# Side-chain requirements at a minibinder interface with NrdR

The binder covered a largely helical surface of the transcriptional repressor NrdR from Rhodopseudomonas palustris. Aromatic and aliphatic side chains there formed a hydrophobic patch, accompanied by a basic loop and several acidic residues. The binder was a helical protein of 63 residues.

Target sequence: MRCPNCNSLDTQVKDSRPTEDSSVIRRRRVCIACNFRFTTFERVQLRELIVIKRNGRRVPFDRDKLMRSVQISLRKRPVDPERVEQMVSAIVRELESGGEAEISSETIGESVMDHLRKLDDVAYVRFASVYRNFREAKDFEAVLGELSHEDEARAALVRK

Starting binder sequence: SLRRREQMAGIVRRIVPKIDEQDSRGFIGMFERHLARATDPDGRALWQNVIRRLRRRLAALAQ

Modelled complex:
Amino acid sequence: MRCPNCNSLDTQVKDSRPTEDSSVIRRRRVCIACNFRFTTFERVQLRELIVIKRNGRRVPFDRDKLMRSVQISLRKRPVDPERVEQMVSAIVRELESGGEAEISSETIGESVMDHLRKLDDVAYVRFASVYRNFREAKDFEAVLGELSHEDEARAALVRK
Amino acid sequence: SLRRREQMAGIVRRIVPKIDEQDSRGFIGMFERHLARATDPDGRALWQNVIRRLRRRLAALAQ
Repeated sequence: MRCPNCNSLDTQVKDSRPTEDSSVIRRRRVCIACNFRFTTFERVQLRELIVIKRNGRRVPFDRDKLMRSVQISLRKRPVDPERVEQMVSAIVRELESGGEAEISSETIGESVMDHLRKLDDVAYVRFASVYRNFREAKDFEAVLGELSHEDEARAALVRK
Repeated sequence: SLRRREQMAGIVRRIVPKIDEQDSRGFIGMFERHLARATDPDGRALWQNVIRRLRRRLAALAQ
């Protein structure tokens, strides 16, 4: 693996562990030439997906673009990067298992919101404000209602 | 109903302190536009309460 800092090929794996769901292998690496430390993830690519944008354009699904969008919503939030990686991998797995080769951007956005709601409430509201384009009071009320439902479900699990 | 409104108010109280200045300014602008068009008294009250809390948040961040 080439070092992203100095381009040396003299890099060494220091730790390899599967992520929580075992679908991805996380490897911590060090460059012997410059001592730069970095992490790589290994995952299966089952097939190519096509995204249908709201304007009808078809573009290849881009996992890195999805990850960047999620990270923007999580800016300044205390969320472990491994949990974010696991969430994005779960979303991709759900999209691939749905059986369709072409997927609407709306379907992707709803899946992101479903996962973010469980991960971080601020990130969920940030993403929803852009994705649902809060044009009416009912849009904001719907987002808060989804968070209230999540709170009730958690409270029910704790109540004995 | 009253219970739903109390739950939503609680969520607003939880989220607003966690957001930053950029979030607060963006949300205030958006919600003020909605308030200007809203005719429903309950919807107007919700937007007014949210905007008030966001403005208090901005004032706190400026100090």

All structures and changes in binding were computed, and none was measured experimentally. Each variant was made from and compared with the reference, meaning the best design up to that point, initially the starting binder.

## The charged contacts around the first loop

Introduced together into the binder, D23N and F31W gave a far lower predicted affinity. In the reference, binder D23 formed salt bridges with target R75 and R126, while F31, also on helix 2, lay against target F140. The variant could not be docked with confidence. Either the lost charge or the larger ring could have been responsible.

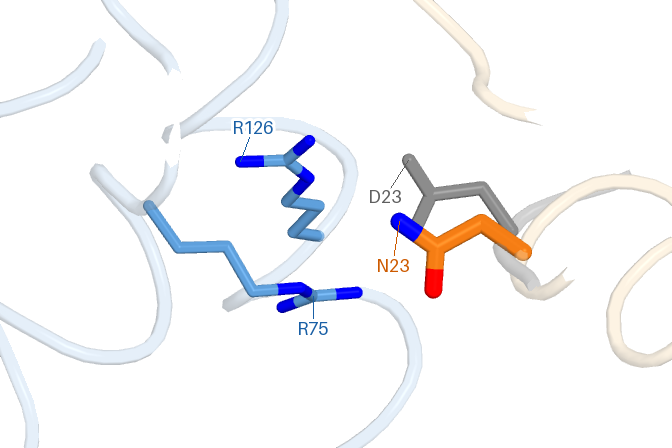
D23N is overlaid on the earlier design's pose, with the old side chain in gray, the new one in orange and target R75 and R126 in blue. Only one of the repeated predictions is pictured each time, with dashes for its possible hydrogen bonds; a bond that most other predictions lack is treated as absent in the text.

The binder carrying K18R underperformed the reference in predicted binding. On helix 1, K18 had paired with target D121 and rested against target V122 and the similarly charged R77. Arginine kept the charge, so its broader head group may have fitted poorly beside R77, but no reliable pose was available to support this.

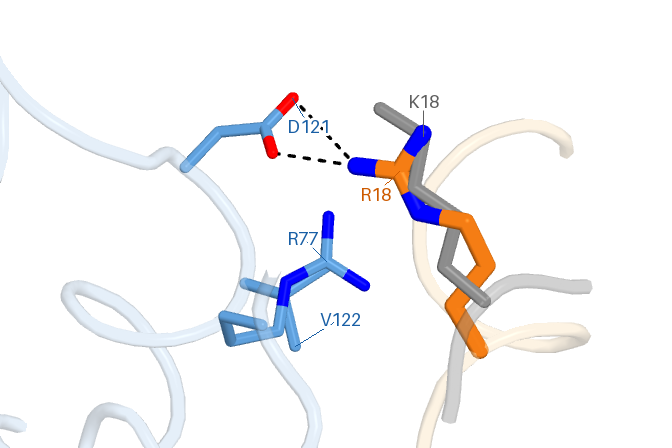
K18R is shown with target R77, D121 and V122.

M8I combined with D20Q appeared to impair modelled binding severely. Binder M8 had contacted target E141 and L144, and D20, in the first loop, had formed salt bridges with target K76 and R126. The variant's placement was uncertain, and the effect of neutralizing the aspartate could not be separated from that of a branched side chain at position 8.

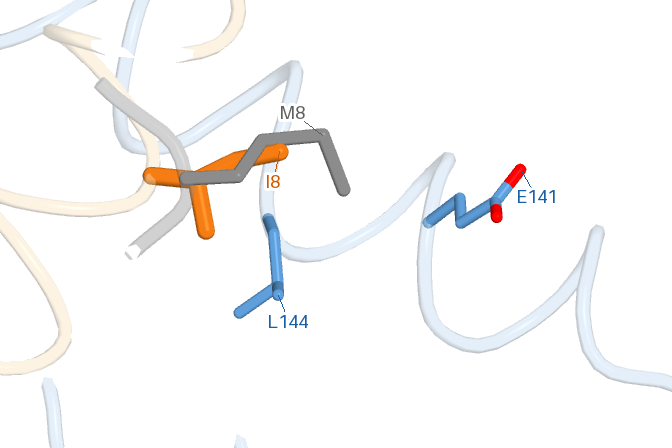
M8I is overlaid on the earlier design's pose beside target E141 and L144.

For the D23Y variant, the computed verdict was strongly detrimental. A bulky, neutral ring replaced the carboxylate that had paired with target R75 and R126, and no dependable pose emerged. Both substitutions at binder position 23 removed its charge, suggesting that these arginines favored an acidic partner.

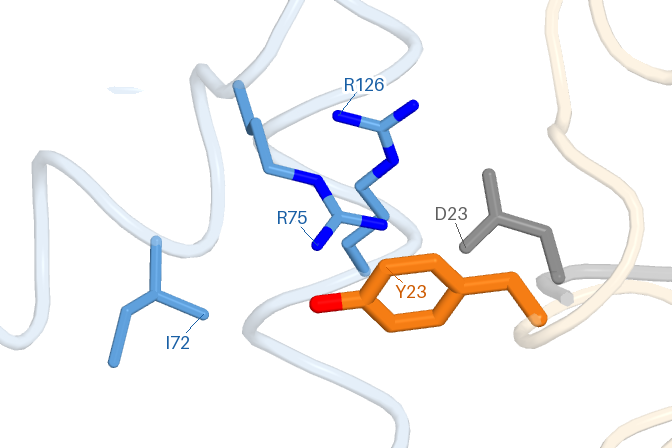
D23Y is shown with target I72, R75 and R126.

## The binding faces of helices 1 and 2

The H34I change seemed to help predicted binding. On helix 2, H34 had lain against target F134 and R135 and hydrogen-bonded to their backbone. Isoleucine gave up those bonds but extended the packing to target E136 and A137, which may have suited this stretch better. Elsewhere, binder I15 and D23 lost packing against target D121 and R126, respectively. H34I was carried forward.

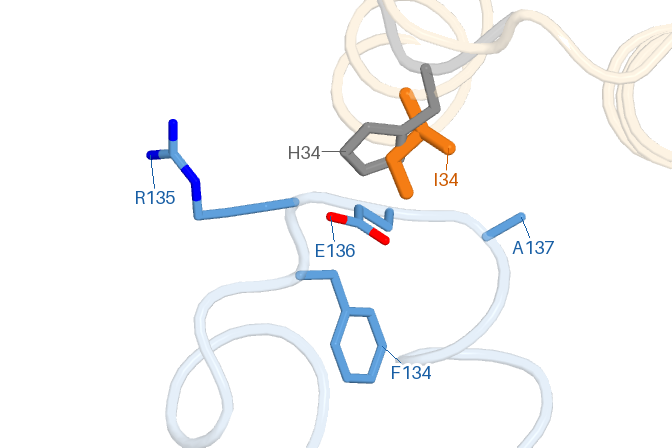
H34I is shown with target F134, R135, E136 and A137.

Introduced into this new reference, I19M improved the predicted affinity and was also retained. In the binder's first loop, I19 had only grazed target V122, and methionine made no persistent target contact. Binder I15 regained its contact with target D121, while I34 lost target A137. These shifts did not clearly explain the gain.

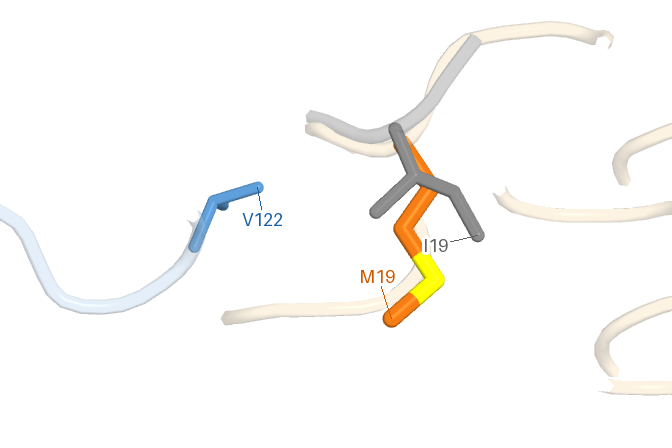
I19M is shown with target V122.

The binder carrying R14P fell short of the reference in modelled binding. R14 had formed salt bridges with target D121 and D151, whereas proline held no lasting contact, although binder I34 recovered target A137. Loss of the charge pairing was a likely cause, and proline may also have strained helix 1.

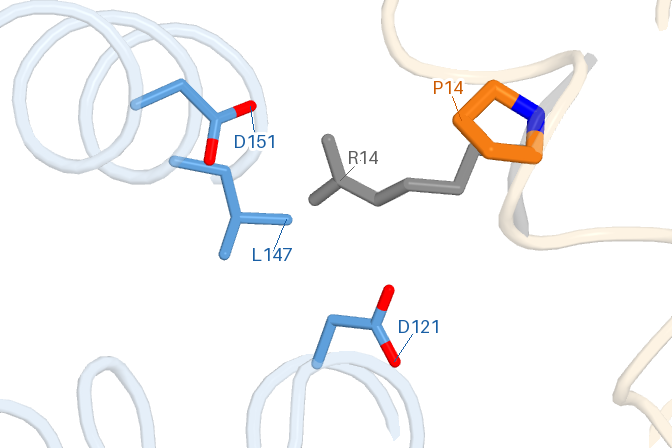
R14P is shown with target D121, L147 and D151.

M30V appeared to have little effect on predicted binding and was not kept. On helix 2, M30 had reached target S129 and F134, while the shorter valine reached only F134. Binder I34 exchanged its contact with target F134 for one with A137. The full reach of methionine therefore seemed dispensable.

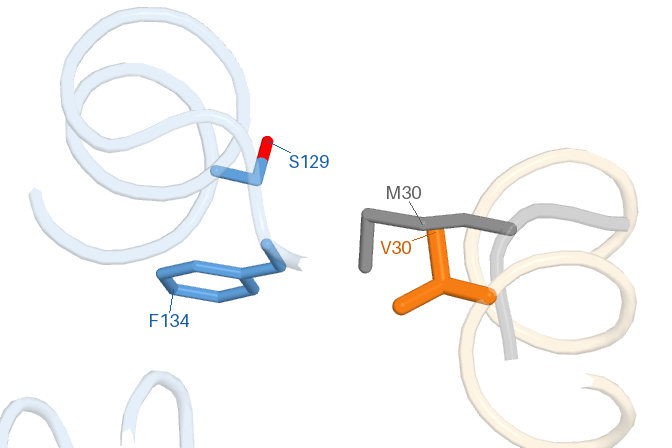
M30V is shown with target S129 and F134.

The F27Q variant was computed to be highly detrimental. The ring of binder F27, on helix 2, had rested on target V125 and S129. Glutamine instead hydrogen-bonded to S129, and binder D23 regained packing against target R126. Neither apparently compensated for the lost hydrophobic cover over V125.

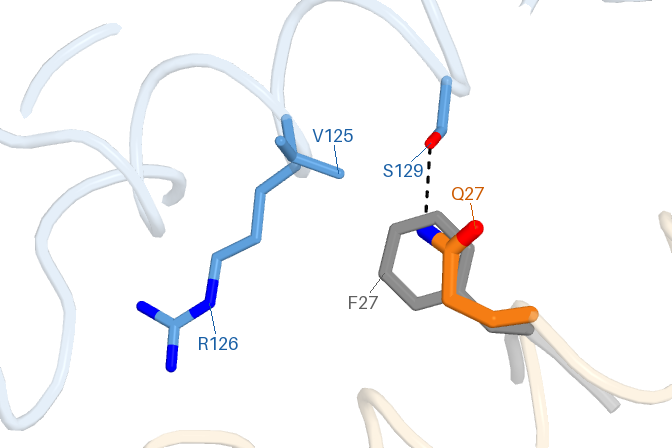
F27Q is shown with target V125, R126 and S129.

The R3K change seemed to do essentially nothing to predicted affinity and was not adopted. Neither side chain, near the start of helix 1, engaged the target consistently, and the positive charge was preserved.

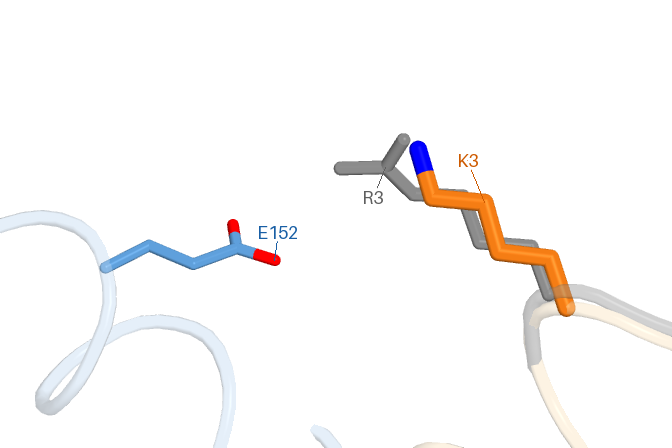
R3K is shown with target E152.

Placed in helix 1, V12K gave a greatly compromised predicted affinity. Binder V12 had made only marginal contact with target L144, and the variant had no well-defined pose. So light a contact hardly explained the result, but a long, charged side chain may have been difficult to accommodate beside the hydrophobic patch.

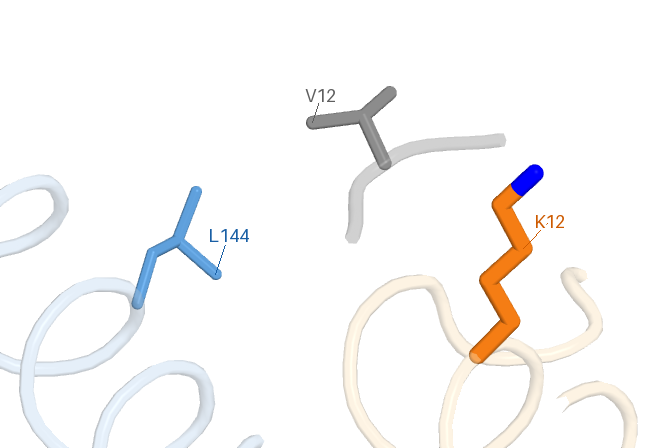
V12K is overlaid on the earlier design's pose beside target L144.

The binder carrying M30E roughly matched the reference in predicted binding and did not replace it. Glutamate merely brushed target S129 and F134, where methionine had packed, while binder I34 gained target A137. Together with M30V, this suggested a tolerant position.

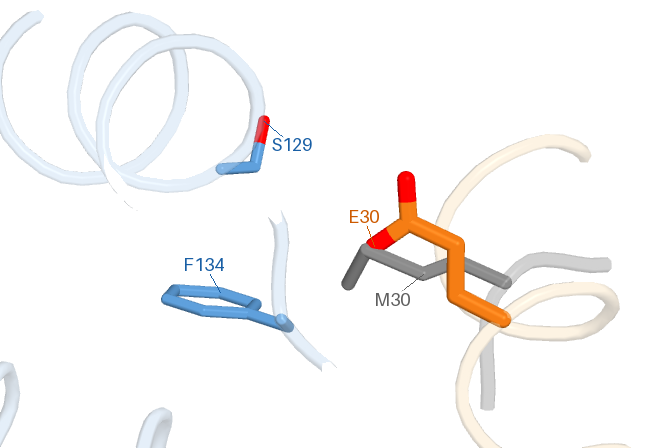
M30E is shown with target S129 and F134.

R14K appeared to leave modelled binding about the same, and arginine was retained. Lysine preserved the salt bridges to target D121 and D151, consistent with a preference for positive charge over any particular head group.

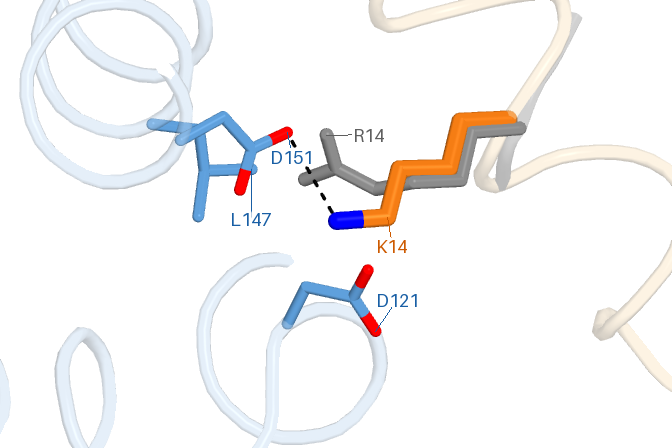
R14K is shown with target D121, L147 and D151.

For the variant combining R14Y and F31W, the computed verdict was detrimental. Tyrosine lost the salt bridges and scarcely reached target D121. Binder Q7 also lost its hydrogen bond to target E152, and I11 its packing against target L147 and S148. Tryptophan kept position 31 on target F140 and added A137, while binder F27, I34 and W47 gained target F140, A137 and L144, respectively. The losses along helix 1 may have outweighed this added packing, although neither mutation was tested alone.

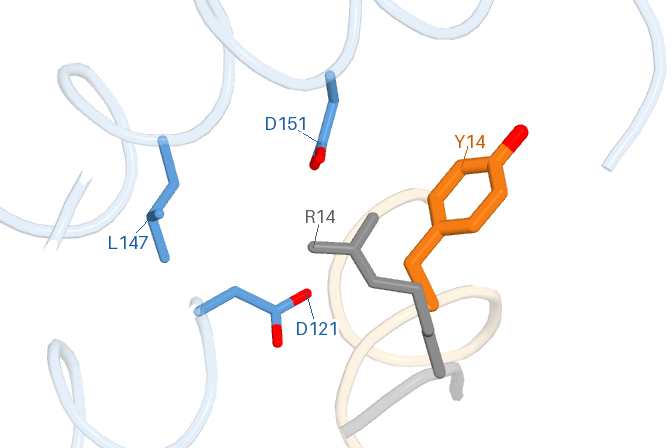
R14Y is shown with target D121, L147 and D151.

## Helices 1 and 3 at the hydrophobic patch

The L46V change seemed to make little difference to predicted binding and was not kept. On helix 3, L46 had only a glancing contact with target E141, so the shorter valine, which made no stable contact, probably had little to lose. Binder I34 again picked up target A137.

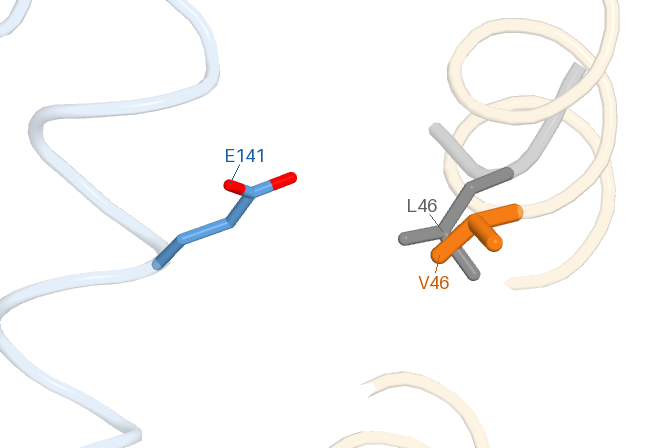
L46V is shown with target E141.

Introduced together, M8H and W47L gave a greatly improved predicted affinity, and both were carried forward. In the reference, binder M8 lay against target L144, and histidine added target E141. On helix 3, leucine kept the contact of W47 with target A137 but relinquished F140. Binder V12 now packed against target F140 and L144, although binder D40 came close to the similarly charged target E141. Removing the bulky indole may have let helix 1 settle onto the patch, but the credit could not be assigned to either mutation.

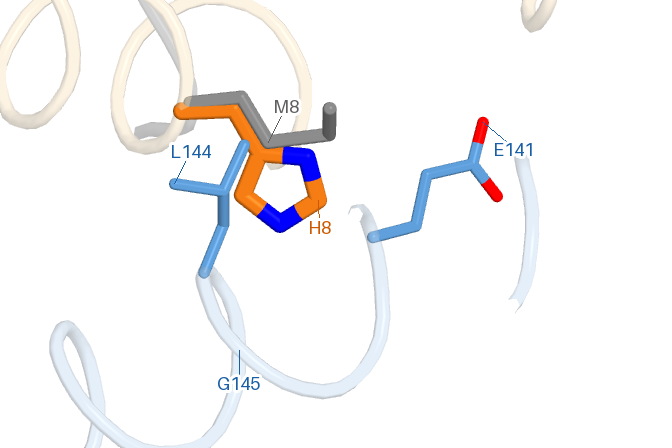
M8H is shown with target E141, L144 and G145.

The binder carrying V12I was about level with this reference in predicted binding, so valine remained. Both side chains lay against target F140 and L144, suggesting that the site accepted a slightly larger aliphatic residue without benefiting from it.

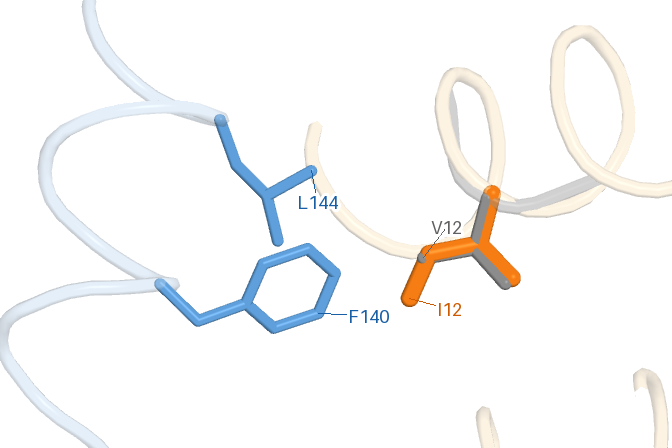
V12I is shown with target F140 and L144.

## The interface as a whole

The best design carried M8H, I19M, H34I and W47L, and was predicted to bind far better than the starting binder.

Final binder sequence: SLRRREQHAGIVRRIVPKMDEQDSRGFIGMFERILARATDPDGRALLQNVIRRLRRRLAALAQ

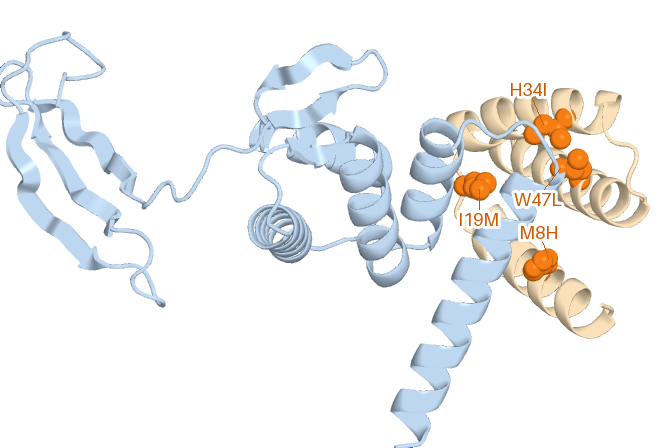
The final complex is shown with the target in pale blue, the binder in pale orange and the side chains that differ from the start as orange spheres.

The predictions favored hydrophobic packing supported by complementary charges. Binder F27 covered target V125 and S129, and I34 lay along target F134 to E136. Target F140 was met by binder V12, F31, L46 and V50, and target L144 by binder H8, I11, V12 and L46. Valine or isoleucine suited position 12, H8 and L47 were favored as a pair, and M19 was preferred for reasons the contacts left unclear.

Among the charged residues, the predictions favored binder aspartates at 20 and 23 facing the basic cluster of target R75, K76 and R126, although D20 was never changed alone. They also favored arginine or lysine at binder position 14, opposite target D121 and D151, and lysine over arginine at 18. Binder positions 3, 30 and 46 tolerated the substitutions tried, with 46 tested only before it packed more extensively. The changes to avoid were removing the complementary charges, placing proline at 14 or lysine at 12, and exchanging the ring at 27 for a polar side chain.